The target is an RNA polymerase sigma-70 region 2 domain-containing protein from Kutzneria, or possibly one domain of it: MYENSPSEGGRVGPLVLAAIEGDRGAAGELVARYSPTLWAVARAHRLSPADAADVVQNTWLAFHEKAHTIRDREAVAGWLATTARRESLRLLAGRRREIPVEELREPEPNWDGPEPRAVLADRDRTLWHAFGQLPERCQQVLRLLAHSPELTAEQVGTAVGLAPGSIAKTRLRCLRVLRRKAALAGLFEECAS

The starting design is a 63-residue minibinder: MDEVIKRVDGAKDLRSLLMVQEIITDKIEEAERRGDDERVREWQKIFNRALEKFLEIKARESR

Structure prediction before any mutation:
């Protein structure tokens, strides 16, 4: 519910144009608005934080050099996400050697490490825990959609390596799995009160 | 964290910014290992601040 507030108001096209023309406030606002999406794209490609930071920076450098070629400035989020995917794949290809990609961590269960249980309410802790038990692909998809609801299914699929036609089904399946895991943990009572 | 912000704000060339960005990404990795999502977001904002300065310097060099 909170995540669905529409609203960064204002058209992005004029902001993009101002940034192209050197307006520092406009460039800073674009960076603040869209860098979380770029981080999520890079993380969807399993990059380390240092490599994800390189992708984010290289994506903004490409924006600075090439934004004047963007035909529809209102679509800058998609342009940025596509560029971040391209940069992520370039970085991965440059590091490709003998590493078996499928062995990196596919089968790892979840349970990631400690969440700050002492600080969260029981329900938040449980939801976070259930989220961590999702398959990694589900975590990537749900994070990307939450951070960047303006991306099309094609852009999301490109960022996470899924066919665009499967994104809506994947989201529904992942949310259903999340709800079931949260319910099995005995915590499902947002309607209770 | 305040010391890093001061280094970002005081940095005047690409080398200094790259050095402080490396420190920031190390902090992001540490916060991620602890599951401290709020701290990750805080460091990412500081990275953005350094990135804005980086882009400004690149723009001047291209002109």
């Amino acid at each position: 519910m909170y995540e669905n507030s529409p609203s960064e108001g204002g058209r992005v096209g004029p902001l993009v144009l101002a940034a192209i023309e050197g307006d520092r406030g406009a460039a800073g606002e674009l960076v603040a608005r869209y860098s979380p999406t770029l981080w999520a794209v890079a993380r969807a490609h399993r990059l380390s934080p240092a490599d994800a930071a390189d992708v984010v920076q290289n994506t903004w450098l490409a924006f600075h050099e090439k934004a004047h070629t963007i035909r529809d400035r209102e679509a800058v989020a998609g342009w940025l996400a596509t560029t971040a995917r391209r940069e992520s794949l370039r970085l991965l290809a440059g590091r490709r050697r003998e590493i078996p990609v499928e062995e990196l961590r596919e089968p790892e269960p979840n349970w990631d490490g400690p969440e700050p249980r002492a600080v969260l309410a029981d329900r938040d802790r449980t939801l976070w825990h259930a989220f961590g038990q999702l398959p990694e692909r589900c975590q990537q998809v749900l994070r990307l959609l939450a951070h960047s609801p303006e991306l099309t299914a094609e852009q999301v699929g490109t960022a996470v390596g899924l066919a665009p036609g499967s994104i809506a089904k994947t989201r529904l399946r992942c949310l259903r799995v999340l709800r079931r895991k949260a319910a099995l943990a005995g915590l499902f009572e947002e309607c209770a009160s | 964290m305040d010391e890093v912000i001061k280094r970002v704000d005081g940095a005047k060339d690409l080398r200094s910014l790259l050095m402080v960005q490396e420190i920031i990404t190390d902090k992001i990795e540490e916060a991620e290992r602890r599951g401290d999502d709020e701290r990750v977001r805080e460091w990412q904002k500081i990275f953005n601040r350094a990135l804005e300065k980086f882009l400004e310097i690149k723009a001047r060099e291209s002109r």

The site is a helical surface of the target with a largely hydrophobic middle, formed by V31, W39, P49, A50, A53, W60 and L61. The target's polar Q57 lies among these residues, and its R24 and R43 add positive charge.

The binder meets this surface with its second and third helices. From helix 2, Q21 hydrogen-bonds to target Q57, I28 rests on target W39, and E32 forms a salt bridge with target R43. From helix 3, Q44 and F47 also meet target W39, while L51, F54 and L55 cover the target's Q57, W60 and L61, and E56 pairs with target R24.

Nothing here is measured in a lab: all structures and outcomes are computed predictions. Each step makes one or more swaps in the working design, the best binder so far, and is judged against it.

How does E29R+E32L+R34A alter the interaction between binder and target? The predicted interaction is greatly diminished. Before the swaps, binder E29 leans on target P49 and E32 pairs with target R43, while R34, also in helix 2, has no lasting contact. Afterwards, the binder cannot be placed with confidence. Leucine cannot form the salt bridge, and the new arginine may repel target R43, but the swaps arrive together and none can be singled out. The starting design stays.

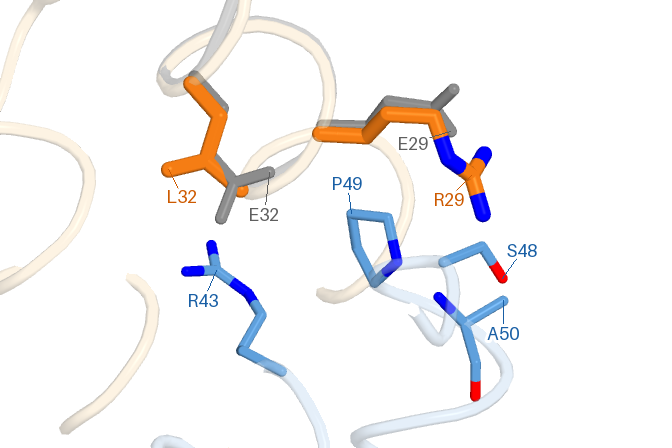
E29R+E32L near target R43, P49 and A50, with the variant laid onto the earlier pose, old side chains in gray, new ones in orange and target residues in blue. Here and below, any dashes link polar atoms that lie close in one sampled model; the discussion ignores those that don't recur across predictions.

Is L51F favourable or unfavourable for binding? Strongly unfavourable, by prediction. Binder L51, in helix 3, nestles against target Q57 and W60, and with phenylalanine there no reliable arrangement of the complex emerges. Both side chains are hydrophobic, so the likely trouble is shape: a larger, rigid ring may not fit where leucine does. L51 is kept.

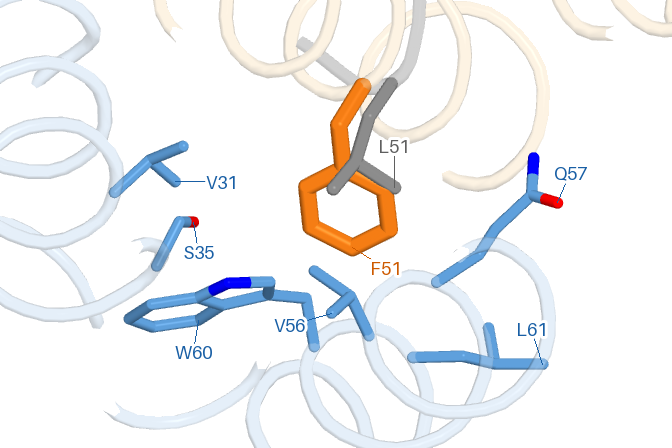
L51F among target V31, V56, Q57, W60 and L61.

Does Q21L make the binder less effective at binding the target? Yes, it is predicted to be far less effective. Binder Q21 hydrogen-bonds to target Q57, which a leucine side chain cannot do, and the variant's position on the target becomes uncertain. This part of helix 2 seems to need a polar partner for the target's amide. The swap is dropped.

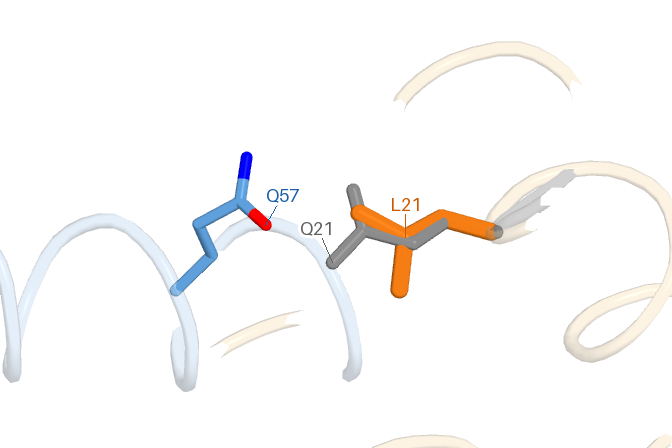
Q21L beside target Q57, with the variant laid onto the earlier pose.

What does I28K+E32V+F54T do to the interaction? The modelled interaction is diminished. In the working design, I28 touches target W39, E32 pairs with target R43, and F54 lies against target Q57 and L61. The variant gives no dependable structure to compare. It puts a charge at a hydrophobic contact, removes a salt-bridging acid and trades a ring for a small polar group, and any of these could be costly. None is carried forward.

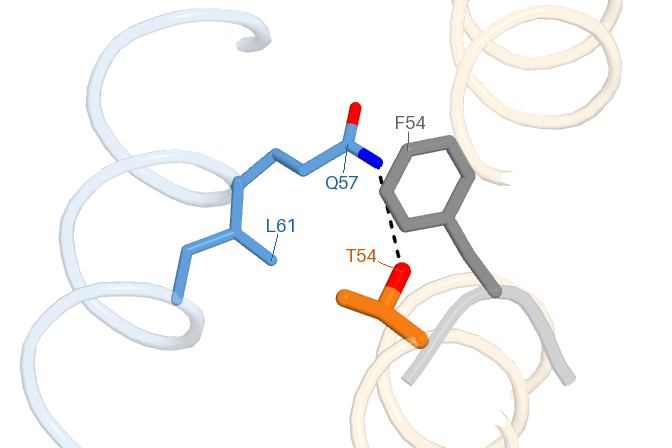
F54T beside target Q57 and L61.

Does Q44L favour or disfavour binding? It strongly favours predicted binding. Binder position 44, in helix 3, lies against target W39 both before and after, but leucine offers the indole ring a nonpolar surface in place of an amide that prefers water. That better match probably explains the gain. Nearby contacts adjust too: binder F47 leaves target W39 and meets target V56, and binder L51 picks up target V31. Q44L enters the working design.

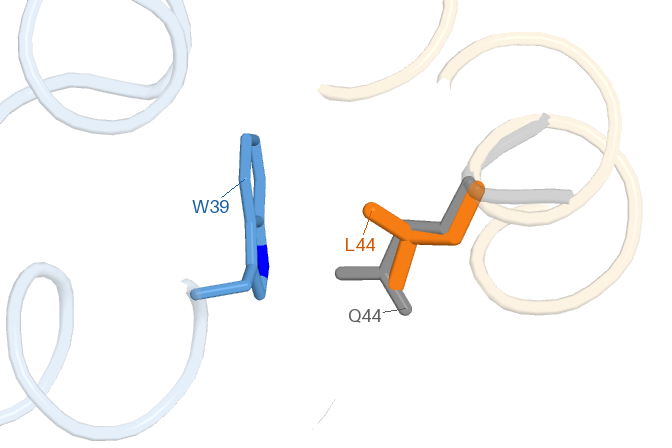
Q44L beside target W39, with the old binder laid onto the variant's pose.

Is the binder less effective with Q21K? No, it is expected to be about equally effective. Binder K21 keeps the hydrogen bond to target Q57, rests against target A53 and adds a salt bridge with target D54. Unlike leucine, lysine can still donate a hydrogen bond, which may be why it is tolerated. The contacts do not explain why the additions bring no gain, and the swap is not adopted at this step.

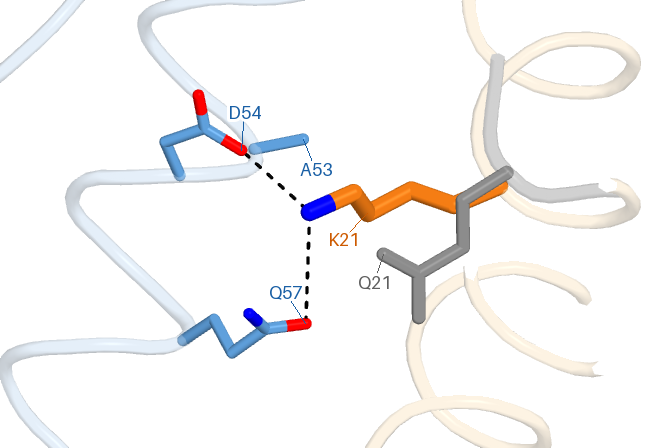
Q21K with target A53, D54 and Q57.

How does L51Y+E52Q+F54M change the interaction? The computed interaction is much weaker. These helix 3 positions all touch the target beforehand: L51 meets target V31, Q57 and W60, E52 meets target V31, and F54 meets target Q57. The variant's contacts are too uncertain to read. Tyrosine may crowd position 51, as phenylalanine appears to, though the other swaps could contribute. The working design is unchanged.

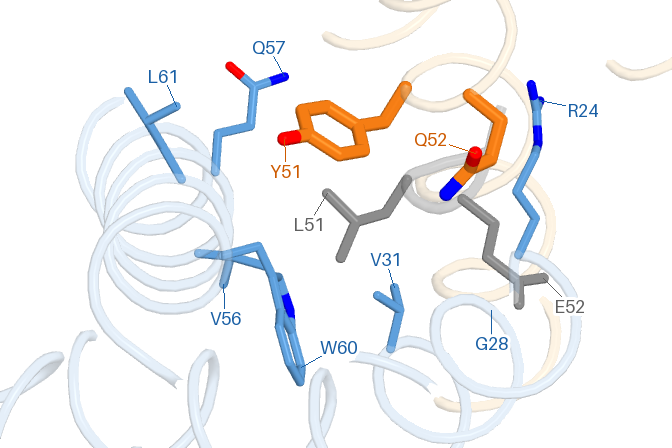
L51Y+E52Q near target G28, V31, Q57 and W60.

Is Q21K+K58Y+R60E favourable or unfavourable for binding? Favourable, according to the prediction. Binder K21 again engages target A53, D54 and Q57. In helix 3, where K58 touches only target L61, Y58 spreads across target L61 and H64 and hydrogen-bonds to target E65. Binder R60 holds a positive charge near target R24, and E60 turns that likely repulsion into a salt bridge. Since Q21K alone looks neutral, the gain probably depends on K58Y, R60E or both. All three swaps join Q44L in the working design.

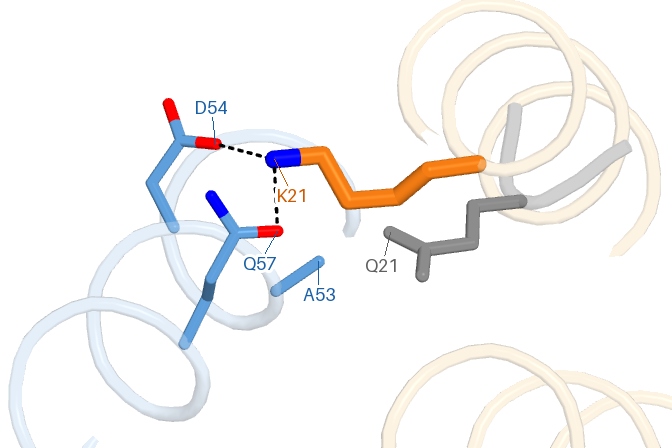
Q21K beside target A53, D54 and Q57.

Does E56D leave the binder less effective? No, predicted binding is about the same. Binder E56 lies against target R24 and forms a salt bridge with it, whereas the shorter aspartate only grazes it. Binder E60 now pairs with the same arginine and may cushion the loss. E56 stays.

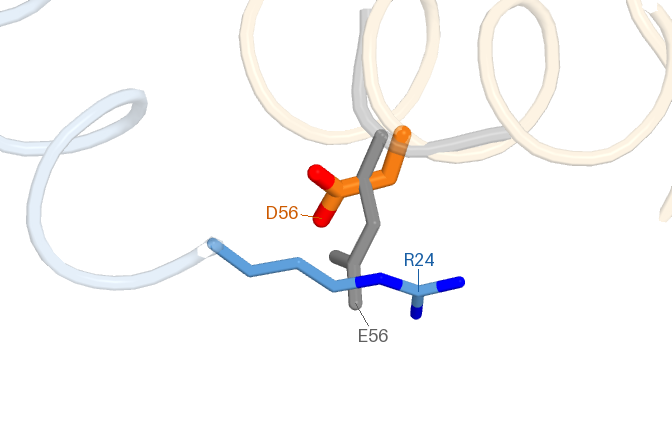
E56D beside target R24.

How does E61A affect the interaction? It leaves the modelled interaction essentially unaltered. Binder position 61 sits near the end of helix 3, and neither glutamate nor alanine there makes a persistent contact with the target, so there is presumably little to gain or lose. The swap is not kept.

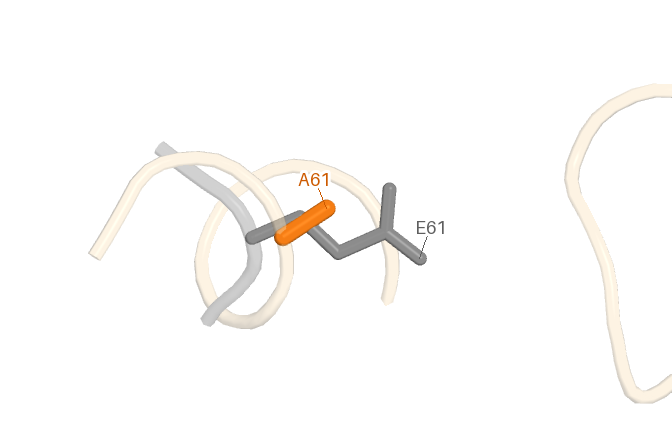
E61A, with no target residue near enough to draw.

Does Y58E work for or against binding? Against it, in the prediction. Binder E58 still touches target L61 but loses the tyrosine's contact with target H64 and its hydrogen bond to target E65. Glutamate covers less surface than the ring and may also repel the target's E65. Binder L55 gains a contact with target L61, apparently too little to compensate. Y58 remains.

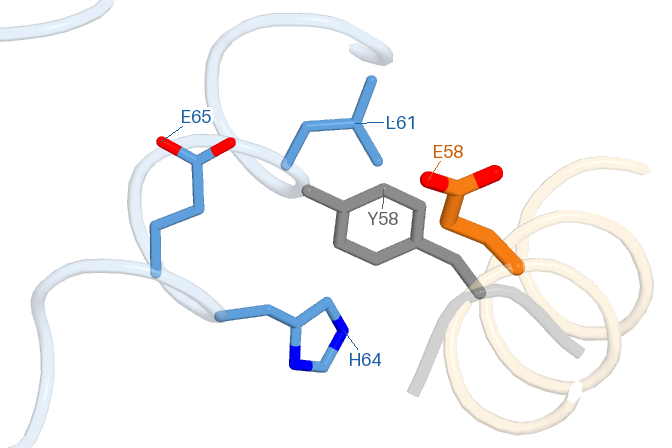
Y58E with target L61, H64 and E65.

Does L18S+T25I+A59N make the binder less effective? Yes, it is computed to be less effective. Binder L18 brushes target Q57, and serine loses that touch. I25 keeps the threonine's contacts with target P49 and A50 and adds target A53, while N59 rests on and hydrogen-bonds to target H64, which alanine hardly reaches. Elsewhere, binder E52 gains target G28 and binder F54 gains target L61, but binder K21 loses target A53 and binder L55 loses target V31. The new contacts may come at the expense of the existing fit, though they point to no clear cause. The swaps are set aside.

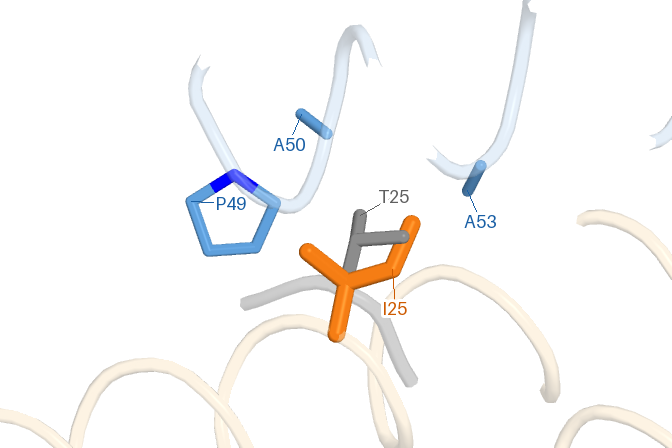
T25I beside target P49, A50 and A53.

What happens to the interaction with I28E+E52V+L55Q? It is predicted to weaken sharply. Beforehand, binder I28 lies on target W39 and P49, E52 on target V31, and L55 on target V31 and W60. The variant has no trustworthy placement. Burying an acid at 28 and an amide at 55 against nonpolar surfaces is a plausible cost, although no swap is isolated here. The working design stands.

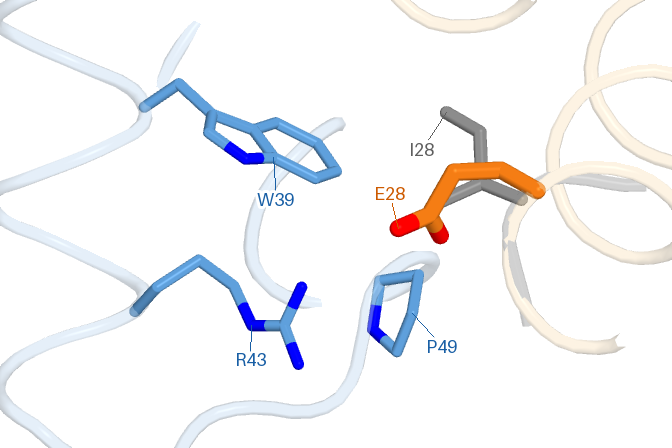
I28E near target W39, R43 and P49, with the variant laid onto the earlier pose.

Is E52A favourable or unfavourable? Neither; it looks neutral for predicted binding. Binder E52 rests against target V31, and alanine only skims it. The glutamate's contact therefore seems to add little, as might be expected of a charged side chain beside a valine. E52 is retained.

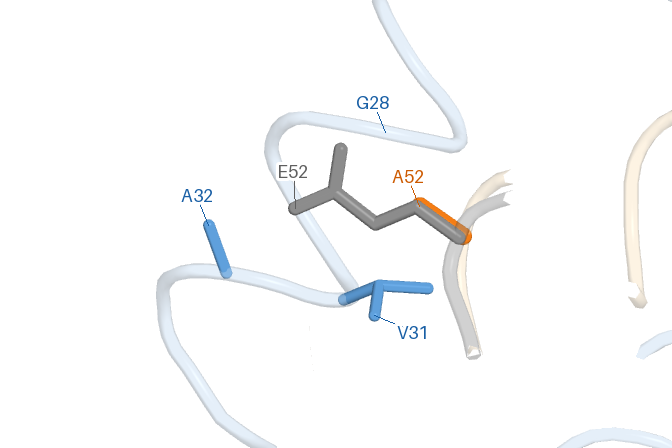
E52A near target G28, V31 and A32.

Is the binder less effective with D37E? No, it is modelled as about equally effective. Binder D37, early in helix 3, makes glancing contact with E115 in a target loop, and E37 has no regular partner. The hydrogen bond from binder Y58 to target E65 also disappears, which suggests that the tyrosine's value does not rest on that bond alone. D37 stays.

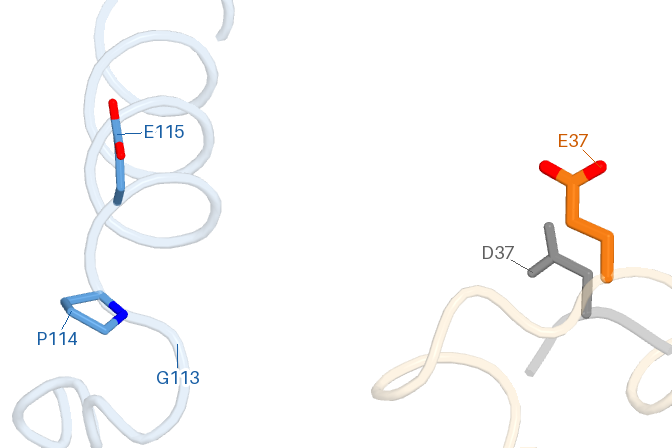
D37E near target G113, P114 and E115.

How does E29I+L44F+F54L alter the interaction? The predicted interaction is greatly diminished. Each swapped position touches more of the target: binder 29 goes from grazing target P49 to resting on it and on target W39, 44 extends from target W39 to S35 and P36 as well, and 54 adds target L61 to Q57. But the whole binder shifts. Its T25 and E32 now reach target W39 and its N48 meets target V31, while T25 loses target A50, I28 loses target P49 and L51 loses target Q57. The bulkier F44 may push the helices out of place, though the other swaps could share in that. None is kept.

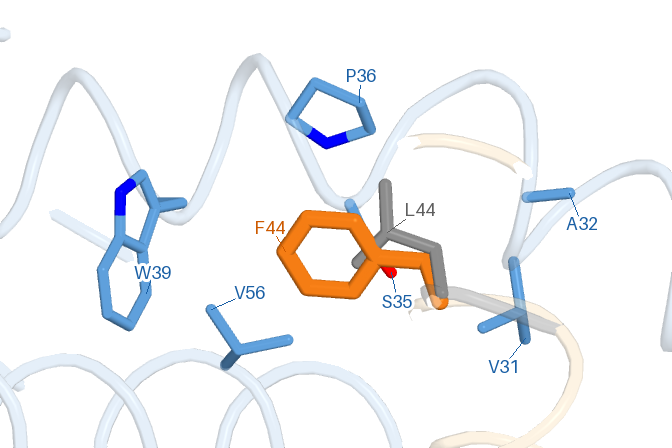
L44F near target S35, P36 and W39, with the old binder laid onto the variant's pose.

The best design overall carries Q21K+Q44L+K58Y+R60E. Its interface is modelled with confidence, and it is predicted to bind far better than the start.

Its sequence is: MDEVIKRVDGAKDLRSLLMVKEIITDKIEEAERRGDDERVREWLKIFNRALEKFLEIYAEESR

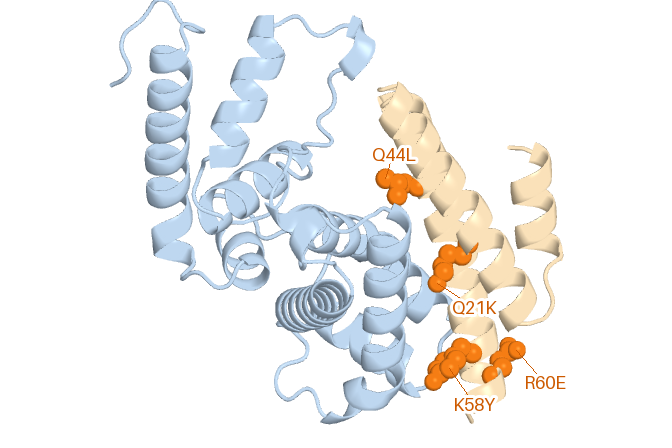
The whole final complex, with the target in pale blue, the binder in pale orange and the side chains that differ from the start as orange spheres.

Against this target, the predictions favour a closely fitted hydrophobic core. The clearest gain comes from leucine at binder position 44, against target W39. Leucine also suits position 51, against target V31, Q57 and W60. Binder T25, I28, F47, F54 and L55 complete the packing, though none is tested alone.

Around that core, they favour side chains that complement the target's polar groups: glutamine or lysine at binder 21 for target Q57, and tyrosine at 58 for target L61 and H64. Glutamates at binder 32 and 60 match target R43 and R24, with support only from combined swaps. Binder positions 37, 52, 56 and 61 tolerate the single swaps tried.

The predictions argue against an aromatic ring at binder 51, leucine at 21 and glutamate at 58 and, less directly, against extra bulk at 44 or charged and polar groups at 28 and 55. Added contacts alone are a poor guide, especially when they disturb the packing already in place.